Engineer: A leucine on a loop of our target, a bacterial HIT family protein, sits where the starting nanobody's CDR1 and CDR3 binding loops meet.

The target sequence is: MPAWSHPERWQALCSGEACPICRRKQPLDVVARLEASWLTMQEHAAVRGYACLVARTHAVDLHDLPPDEAAAFMRDAQRVSRVLAEATGAVKMNYEIHGNTLPHLHMHFYPRFAGDAFEGVPIDPLSIPGYVYERGEFAALRDAVVRGLG

The starting nanobody is: DVQLVESGGGLVQPGGSLRLSCAASGFTSSLKQMGWFRQAPGKEREFIGAIIVSNGETFYAVSVKGRFTISRDNSKNTLYLQMNSLRPEDTAVYYCAAVSSPDGYPGSFFDYWGQGTLVTVSS

Folding the sequences together gives this model.
């Protein structure tokens, strides 16, 4: 059942009262703090080089960010996209904003590669085996991304 | 909502085997993947492996590949972790996790978590 099938819980998530990011004061696995966001990367991920950009302001939808913060968030996304594409060698970056489970604004980055699963179409990250980084590969990629962000 | 309850943890000798179970209840029809994590004292939570609900395909972290096997009983909504050739470094609290949406929590792919079950590998 989707989160909004429980109206009181959904309202508490949307207000930030029950939001685990807000309660913890940051998401897990932060690798960089940017102008309006945190960048996260996890060793368990759907594709190599997956990253997630999380707004520092608790906002449910993109239109809930004040204009200056929305612009800063998109500047952060632009920087991350460039650095991640360079670090991974991706042929295209896919970007997704949902928030149906956790309504705290965040953007998924899915690097795409020739011959990848769902080649030519949007990825379904839950229907494929997650990418398993080799020993040391994740740390090297994470460090390259952090260096590229300067 | 979905609830996950692990069981089967305990004390086992090095080289031994143990099978963990995770019973899922609630709105389980929406689950897309289920998996296992572990957390040793003083260490970060470590991914072990997962199963894709729709087709039964499994995948594993390098640290456990070949020793651990994940399976699922669809009729009982139960996830299993078969652990063989156990080593002292496998001592940890083992967590069951599940996900229903590609929108997973930033910093964690999985939406739902169990309370954990302790596995101790010691002579």
């Amino acid at each position: 059942m989707p989160a909004w099938s429980h109206p009181e819980r959904w309202q508490a998530l949307c207000s930030g009262e029950a939001c685990p990011i807000c309660r913890r004061k940051q998401p897990l696995d932060v690798v960089a703090r940017l102008e309006a966001s945190w960048l996260t990367m996890q060793e368990h991920a759907a594709v190599r080089g997956y990253a997630c950009l999380v707004a520092r302001t608790h906002a449910v939808d993109l239109h809930d960010l004040p204009p200056d913060e929305a612009a800063a968030f998109m500047r952060d996304a632009q920087r991350v996209s460039r650095v991640l594409a360079e670090a991974t060698g991706a042929v295209k970056m896919n970007y997704e904003i949902h928030g149906n489970t956790l309504p705290h604004l965040h953007m998924h980055f899915y690097p795409r590669f020739a011959g990848d699963a769902f080649e030519g179409v949007p990825i379904d990250p839950l229907s494929i085996p997650g990418y398993v980084y080799e020993r040391g590969e994740f740390a090297a990629l994470r460090d390259a991304v952090v260096r590229g962000l300067g | 909502d979905v609830q996950l309850v692990e069981s089967g943890g305990g004390l086992v000798q090095p080289g031994g085997s143990l099978r963990l179970s995770c019973a899922a209840s609630g709105f389980t029809s929406s689950l897309k993947q289920m998996g296992w994590f572990r957390q040793a004292p003083g260490k970060e939570r470590e991914f072990i492996g997962a199963i894709i609900v729709s087709n039964g395909e499994t995948f594993y972290a390098v640290s456990v590949k070949g020793r651990f096997t994940i399976s699922r009983d669809n009729s009982k909504n139960t996830l299993y972790l078969q652990m063989n050739s156990l080593r002292p470094e496998d001592t940890a609290v083992y967590y069951c996790a599940a996900v229903s949406s590609p929108d997973g929590y930033p910093g964690s792919f999985f939406d739902y978590w169990g309370q954990g079950t302790l596995v101790t590998v010691s002579s």

How should I read the comparisons?

Analyst: Every structure and binding effect here is a computed prediction, and none is measured. Numbering runs sequentially along each chain, with no antibody scheme, which makes that leucine target Leu126. Each design is compared with the template, the best design so far.

Engineer: What does serine 101 to arginine do in the binder's CDR3?

Analyst: Predicted binding is about the same, so the template stays. Ser101 hydrogen-bonds to target Thr101, whereas arginine only rests against it. Binder Pro102 also loses contact with target Pro125 and Leu126, and binder Asp103 stops packing against target Gly99. The contacts don't explain why these losses cost so little.

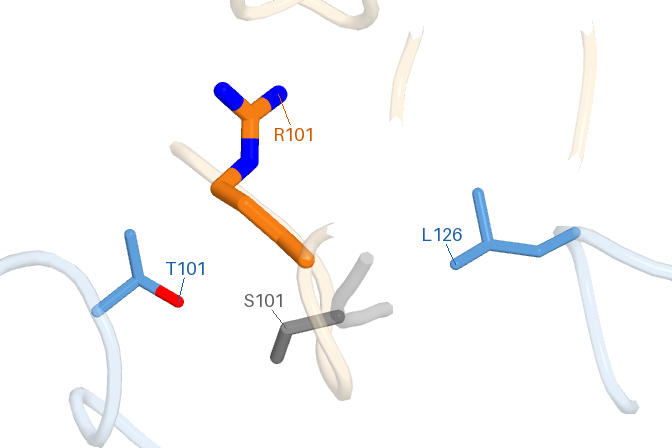
Serine 101 to arginine near target Thr101 and Leu126, with the old side chain gray, the new one orange and target residues blue. The close-ups each come from a single predicted structure, whose polar contacts are dashed; the text counts only contacts that most of the models share.

Engineer: And phenylalanine 27 to histidine, in CDR1?

Analyst: It comes out level in the prediction, and Phe27 stays. Either ring lies against target Met1, which suggests that this contact tolerates a smaller, more polar ring.

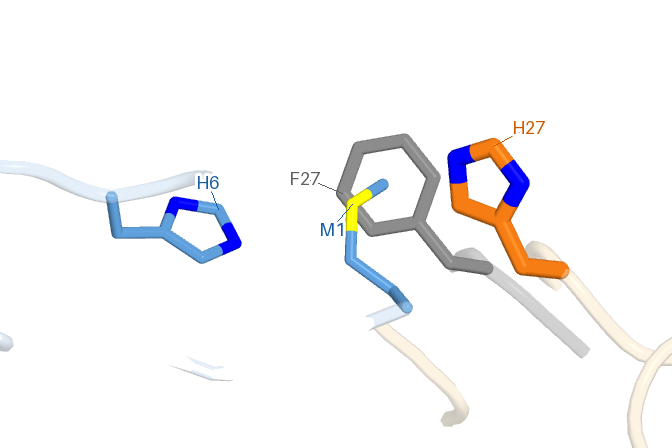
Phenylalanine 27 to histidine, with target Met1 and His6.

Engineer: What about glutamine 33 to tyrosine, in the same loop?

Analyst: Predicted binding is far weaker, so the template keeps Gln33. Its amide hydrogen-bonds to the backbone of target Leu126 and Ile128. With tyrosine, the binder cannot be placed reliably, leaving no new contacts to interpret. A bulky ring plausibly cannot reproduce those bonds.

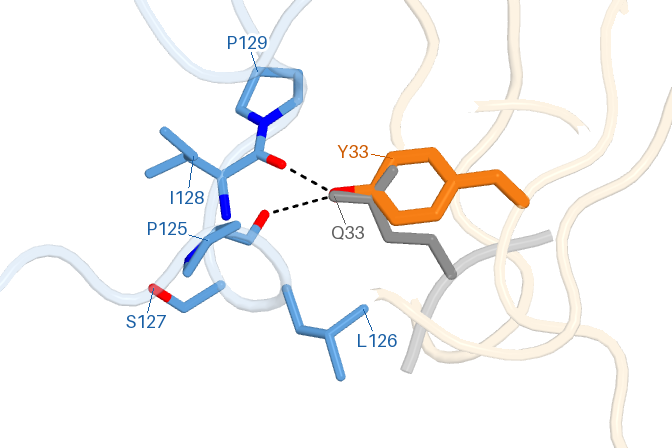
Glutamine 33 to tyrosine, with the target loop from Pro125 to Pro129.

Engineer: How does isoleucine 52 to leucine fare in CDR2?

Analyst: Predicted affinity is essentially unchanged, and so the template stands. Both side chains sit against target Ser127, Ile128 and Pro129. Moving the branch while keeping the same hydrophobic bulk seems to matter little.

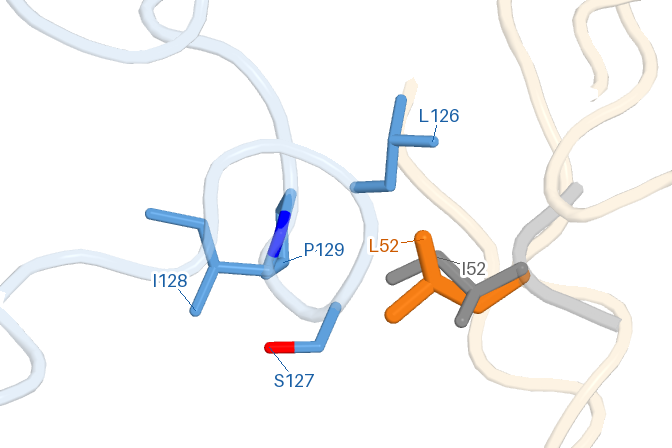
Isoleucine 52 to leucine, with target Leu126 through Pro129.

Engineer: What happens with phenylalanine 109 to tyrosine, in CDR3?

Analyst: This design comes out ahead in the prediction and becomes the template. Tyrosine keeps the ring's contacts with target His44 and Leu126 and adds target Ala46, although binder Asp103 loses a hydrogen bond to the backbone of target Thr101. The added hydroxyl has no evident hydrogen-bond partner, so it may help by filling the space between these target loops more fully.

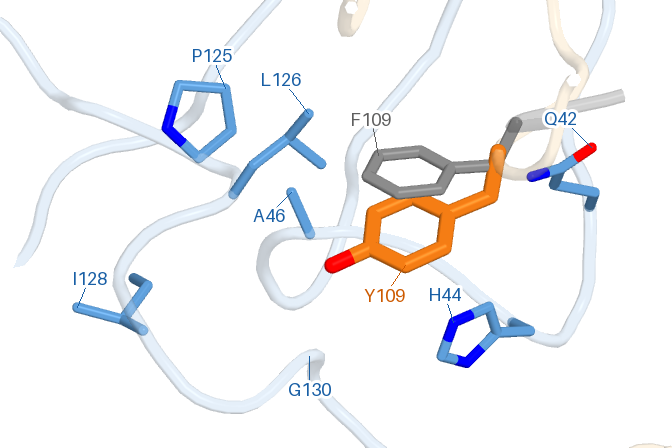
Phenylalanine 109 to tyrosine, with target residues including His44, Ala46 and Leu126.

Engineer: And glycine 104 to serine, also in CDR3?

Analyst: Predicted binding hardly moves, and Gly104 stays. Both residues only graze target Thr101 and Leu102. There appears to be room for a small side chain, but little for it to gain.

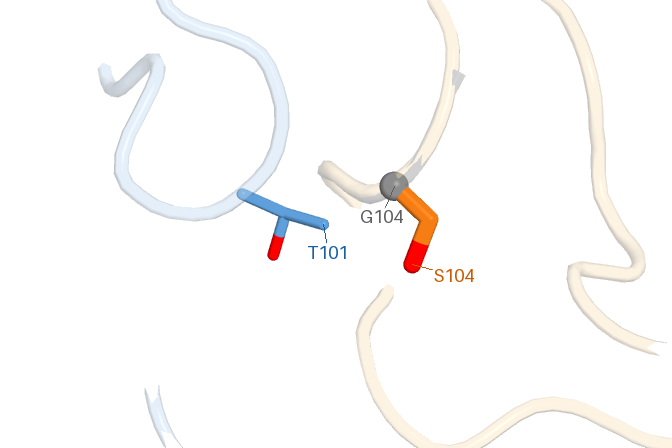
Glycine 104 to serine, with target Thr101.

Engineer: What does isoleucine 52 to valine do in CDR2?

Analyst: Predicted affinity increases, and Val52 joins Tyr109 in the template. Valine meets the same target residues, Ser127, Ile128 and Pro129, but other contacts shift. Target His44 gains binder framework residue Phe37 and loses binder Phe59 and Phe110, while target Val132 exchanges binder Phe47 for Phe59. Since leucine makes no difference, valine's smaller size may be what lets this face settle more favorably.

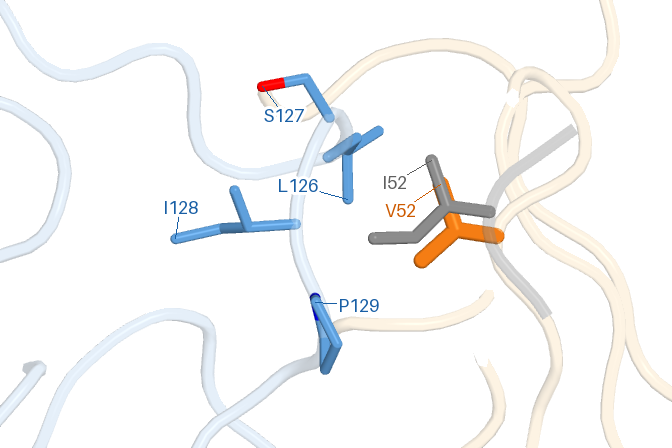
Isoleucine 52 to valine, with target Leu126 through Pro129.

Engineer: How about serine 108 to proline, in CDR3?

Analyst: The prediction is roughly a tie, so proline is not carried forward. Serine only brushes target Gln42, while proline packs against it and target Tyr50. Binder Val62 reaches target Glu134, and binder Asp103 gains a hydrogen bond to the backbone of target Thr101. However, binder Pro106 loses target Ile21 and His106, so the gains and losses may cancel.

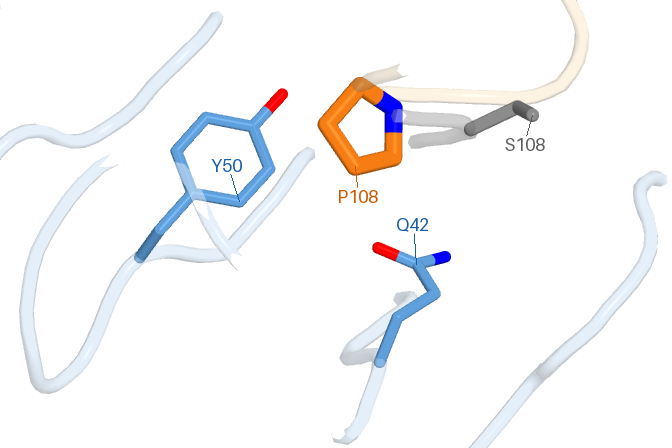
Serine 108 to proline, with target Gln42 and Tyr50.

Engineer: And serine 108 to glutamine?

Analyst: That substitution is predicted to stabilize the complex, and it enters the template. In place of serine's glancing contact with target Gln42, glutamine lies against target Leu28 and hydrogen-bonds to target Asp29. Its extra length probably brings the amide, a good hydrogen-bond donor, within reach of that acidic residue.

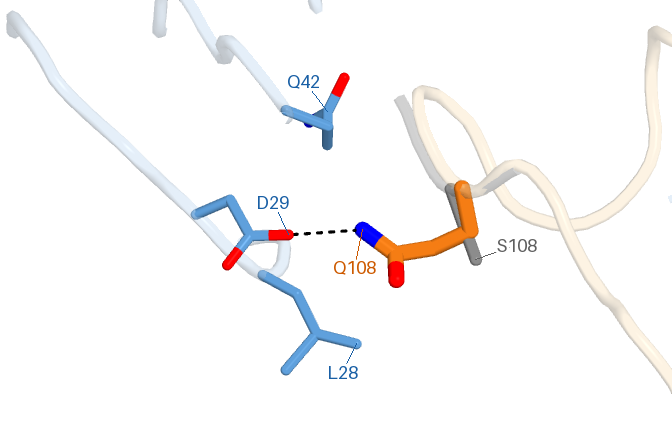
Serine 108 to glutamine, with target Leu28, Asp29 and Gln42.

Engineer: What comes of tyrosine 109 to leucine, next door?

Analyst: This design is expected to be a weaker binder, so Tyr109 stays. In the current template, tyrosine touches target His44, Ala45, Ala46 and Leu126. Leucine keeps the histidine and leucine contacts but loses both alanines, which suggests that hydrophobic character without the reach is not enough.

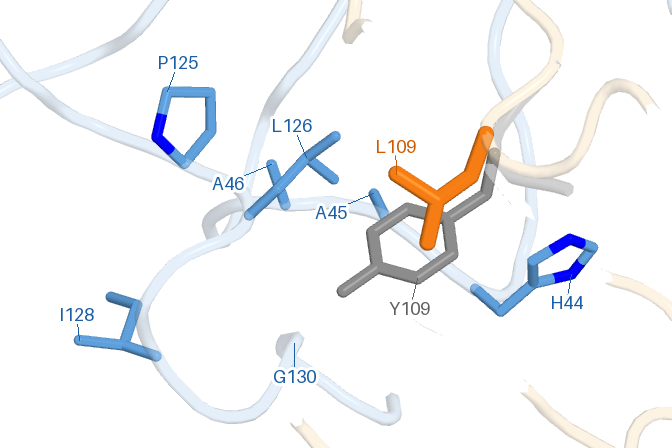
Tyrosine 109 to leucine, with target residues including His44, Ala45, Ala46 and Leu126.

Engineer: What about proline 106 to glutamine, in the middle of CDR3?

Analyst: Predicted affinity decreases, and the template keeps Pro106. Proline nestles against target Ile21, Leu102 and His106, whereas glutamine only skims target Pro20, Ile21, Pro27, Leu28 and Leu102. Binder Tyr105 also loses target Pro20, and binder Gln108 loses its bond to target Asp29. A flexible polar chain seems a poor replacement for a compact ring in this largely nonpolar spot.

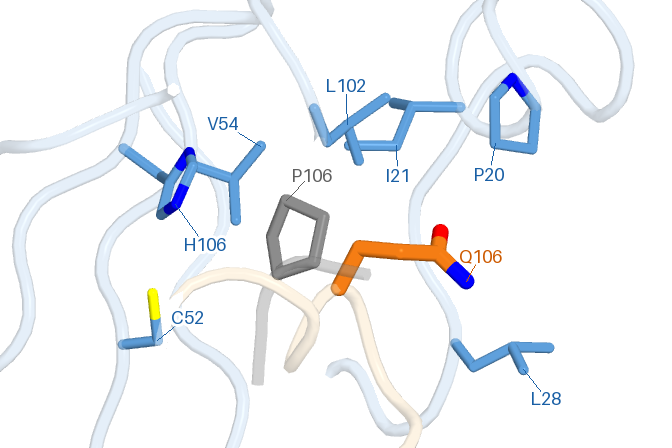
Proline 106 to glutamine, with target residues including Ile21, Leu102 and His106.

Engineer: How does tyrosine 109 to phenylalanine fare in this template?

Analyst: The reversal comes out behind in the prediction, so tyrosine remains. Phenylalanine holds target His44, Ala46 and Leu126 but loses Ala45. Hydrogen bonds also disappear between the backbone of binder Asp103 and target Thr101, and between binder Gln108 and target Asp29. Touching target Ala46 therefore cannot be tyrosine's whole advantage, and its fuller fit may help position the rest of CDR3.

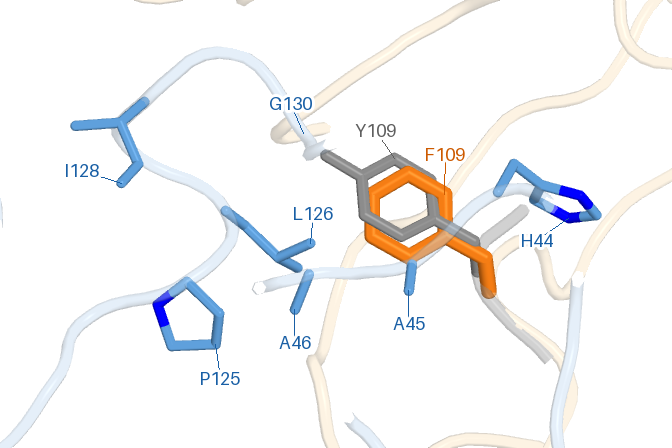
Tyrosine 109 to phenylalanine, with target residues including His44, Ala45, Ala46 and Leu126.

Engineer: And phenylalanine 59 to leucine, in CDR2?

Analyst: Predicted affinity decreases sharply, and Phe59 stays. Leucine keeps the contacts with target Pro129, Gly130 and Val132 and adds Tyr131, while binder Phe47 gains target Val132, so the local contacts don't explain the drop. Farther away, binder Tyr105 loses its packing and hydrogen bond with target Leu28, and binder Gln108 loses its bond to target Asp29. The flat ring may set a binding angle that CDR3 depends on.

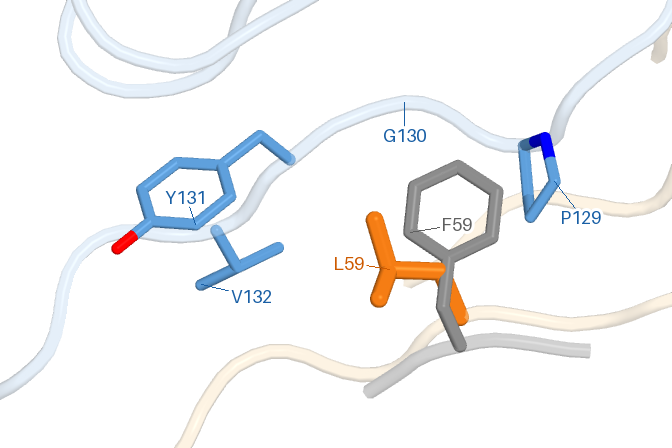
Phenylalanine 59 to leucine, with target Pro129 through Val132.

Engineer: What does glutamine 33 to arginine do in CDR1?

Analyst: It is predicted to destabilize the complex greatly, so Gln33 is retained. Arginine still bonds to the backbone of target Ile128, but gives up bonding and packing with target Leu126 for a bond to the backbone of target Pro125. Binder Phe37 loses target His44. Binder Asp103 loses its bond to target His106 and now bonds to target Thr101 through its side chain instead of its backbone. Taken with tyrosine, this suggests that larger side chains cannot match glutamine's geometry, even when they can donate hydrogen bonds.

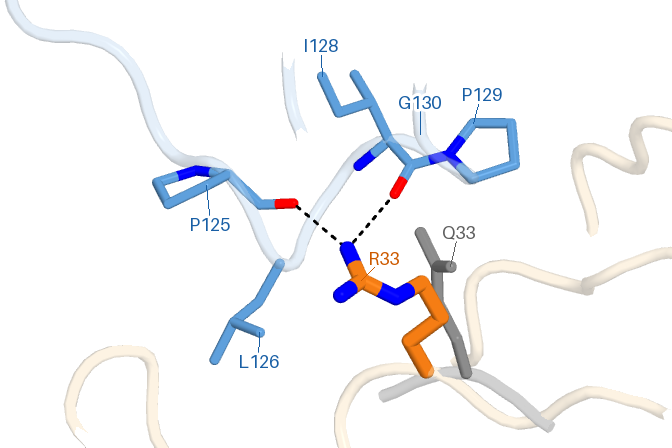
Glutamine 33 to arginine, with target residues including Pro125, Leu126 and Ile128.

Engineer: What happens with proline 106 to serine, in CDR3?

Analyst: Predicted binding is weaker, and the template is unchanged. Serine sits against target Pro27 and Leu28 instead of Ile21, Leu102 and His106. Binder Tyr105 loses target Pro20 and its bond to the backbone of target Leu28, while binder Asp103 trades a bond with target Thr101 for one with target Leu102. With both short and long polar replacements behind, proline's rigidity and nonpolar surface probably matter.

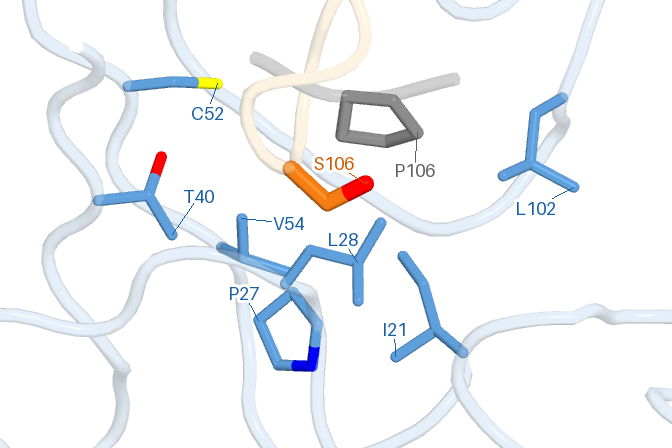
Proline 106 to serine, with target residues including Ile21, Pro27, Leu28 and Leu102.

Engineer: And glycine 107 to methionine, beside it?

Analyst: It comes out behind in the prediction, so Gly107 stays. Glycine lightly touches target Thr40, Gln42, Tyr50 and Cys52, but methionine lands on a different patch, target Pro20, Ile21 and Pro27. Binder Tyr105 moves from target Pro20 to Tyr50, the backbone of binder Asp103 switches from target Thr101 to His106, and binder Pro106 gains a backbone bond with target Leu28. Binder Phe37 loses target His44. The loop apparently rearranges because a large side chain cannot fit where glycine sits.

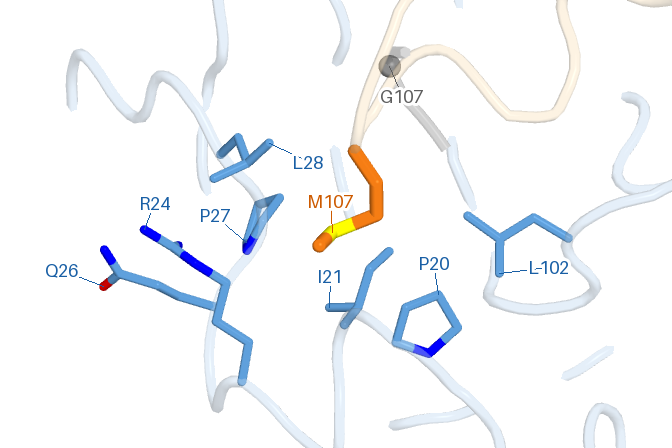
Glycine 107 to methionine, with the old binder laid onto the new pose and target residues including Pro20, Ile21 and Pro27.

Engineer: Which design is best overall?

Analyst: The one combining isoleucine 52 to valine, serine 108 to glutamine and phenylalanine 109 to tyrosine. Its predicted binding is far stronger than the starting nanobody's, and its interface is modelled with confidence.

Its sequence is: DVQLVESGGGLVQPGGSLRLSCAASGFTSSLKQMGWFRQAPGKEREFIGAIVVSNGETFYAVSVKGRFTISRDNSKNTLYLQMNSLRPEDTAVYYCAAVSSPDGYPGQYFDYWGQGTLVTVSS

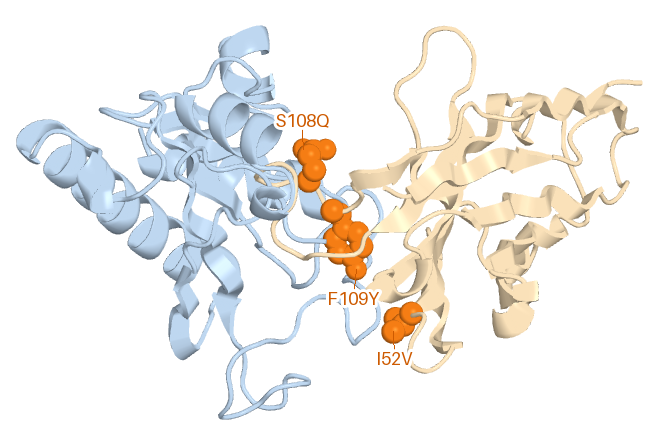
The whole final complex, with the target pale blue, the binder pale orange and the side chains that differ from the start as orange spheres.

Engineer: So what does this target want from a binder?

Analyst: Along the target loop from Leu126 to Val132, the predictions favor a glutamine at binder position 33 to bond with the backbone, a small branched side chain at 52 and an aromatic ring at 59. In CDR3, they favor a rigid proline at 106, glycine at 107, an amide at 108 long enough to reach target Asp29, and tyrosine at 109 between target His44 and Leu126.

Binder Asp103 bonds to target His106 and His108, and binder Tyr105 covers target Pro20, Ile21, Pro27 and Leu28. Both look central, though no substitution tests them. Binder positions 27, 101 and 104 tolerate the replacements tried without benefiting.

The predictions weigh most heavily against larger side chains at 33 and leucine in place of the ring at 59. They also disfavor polar replacements at 106, bulk at 107 and trimming the tyrosine at 109.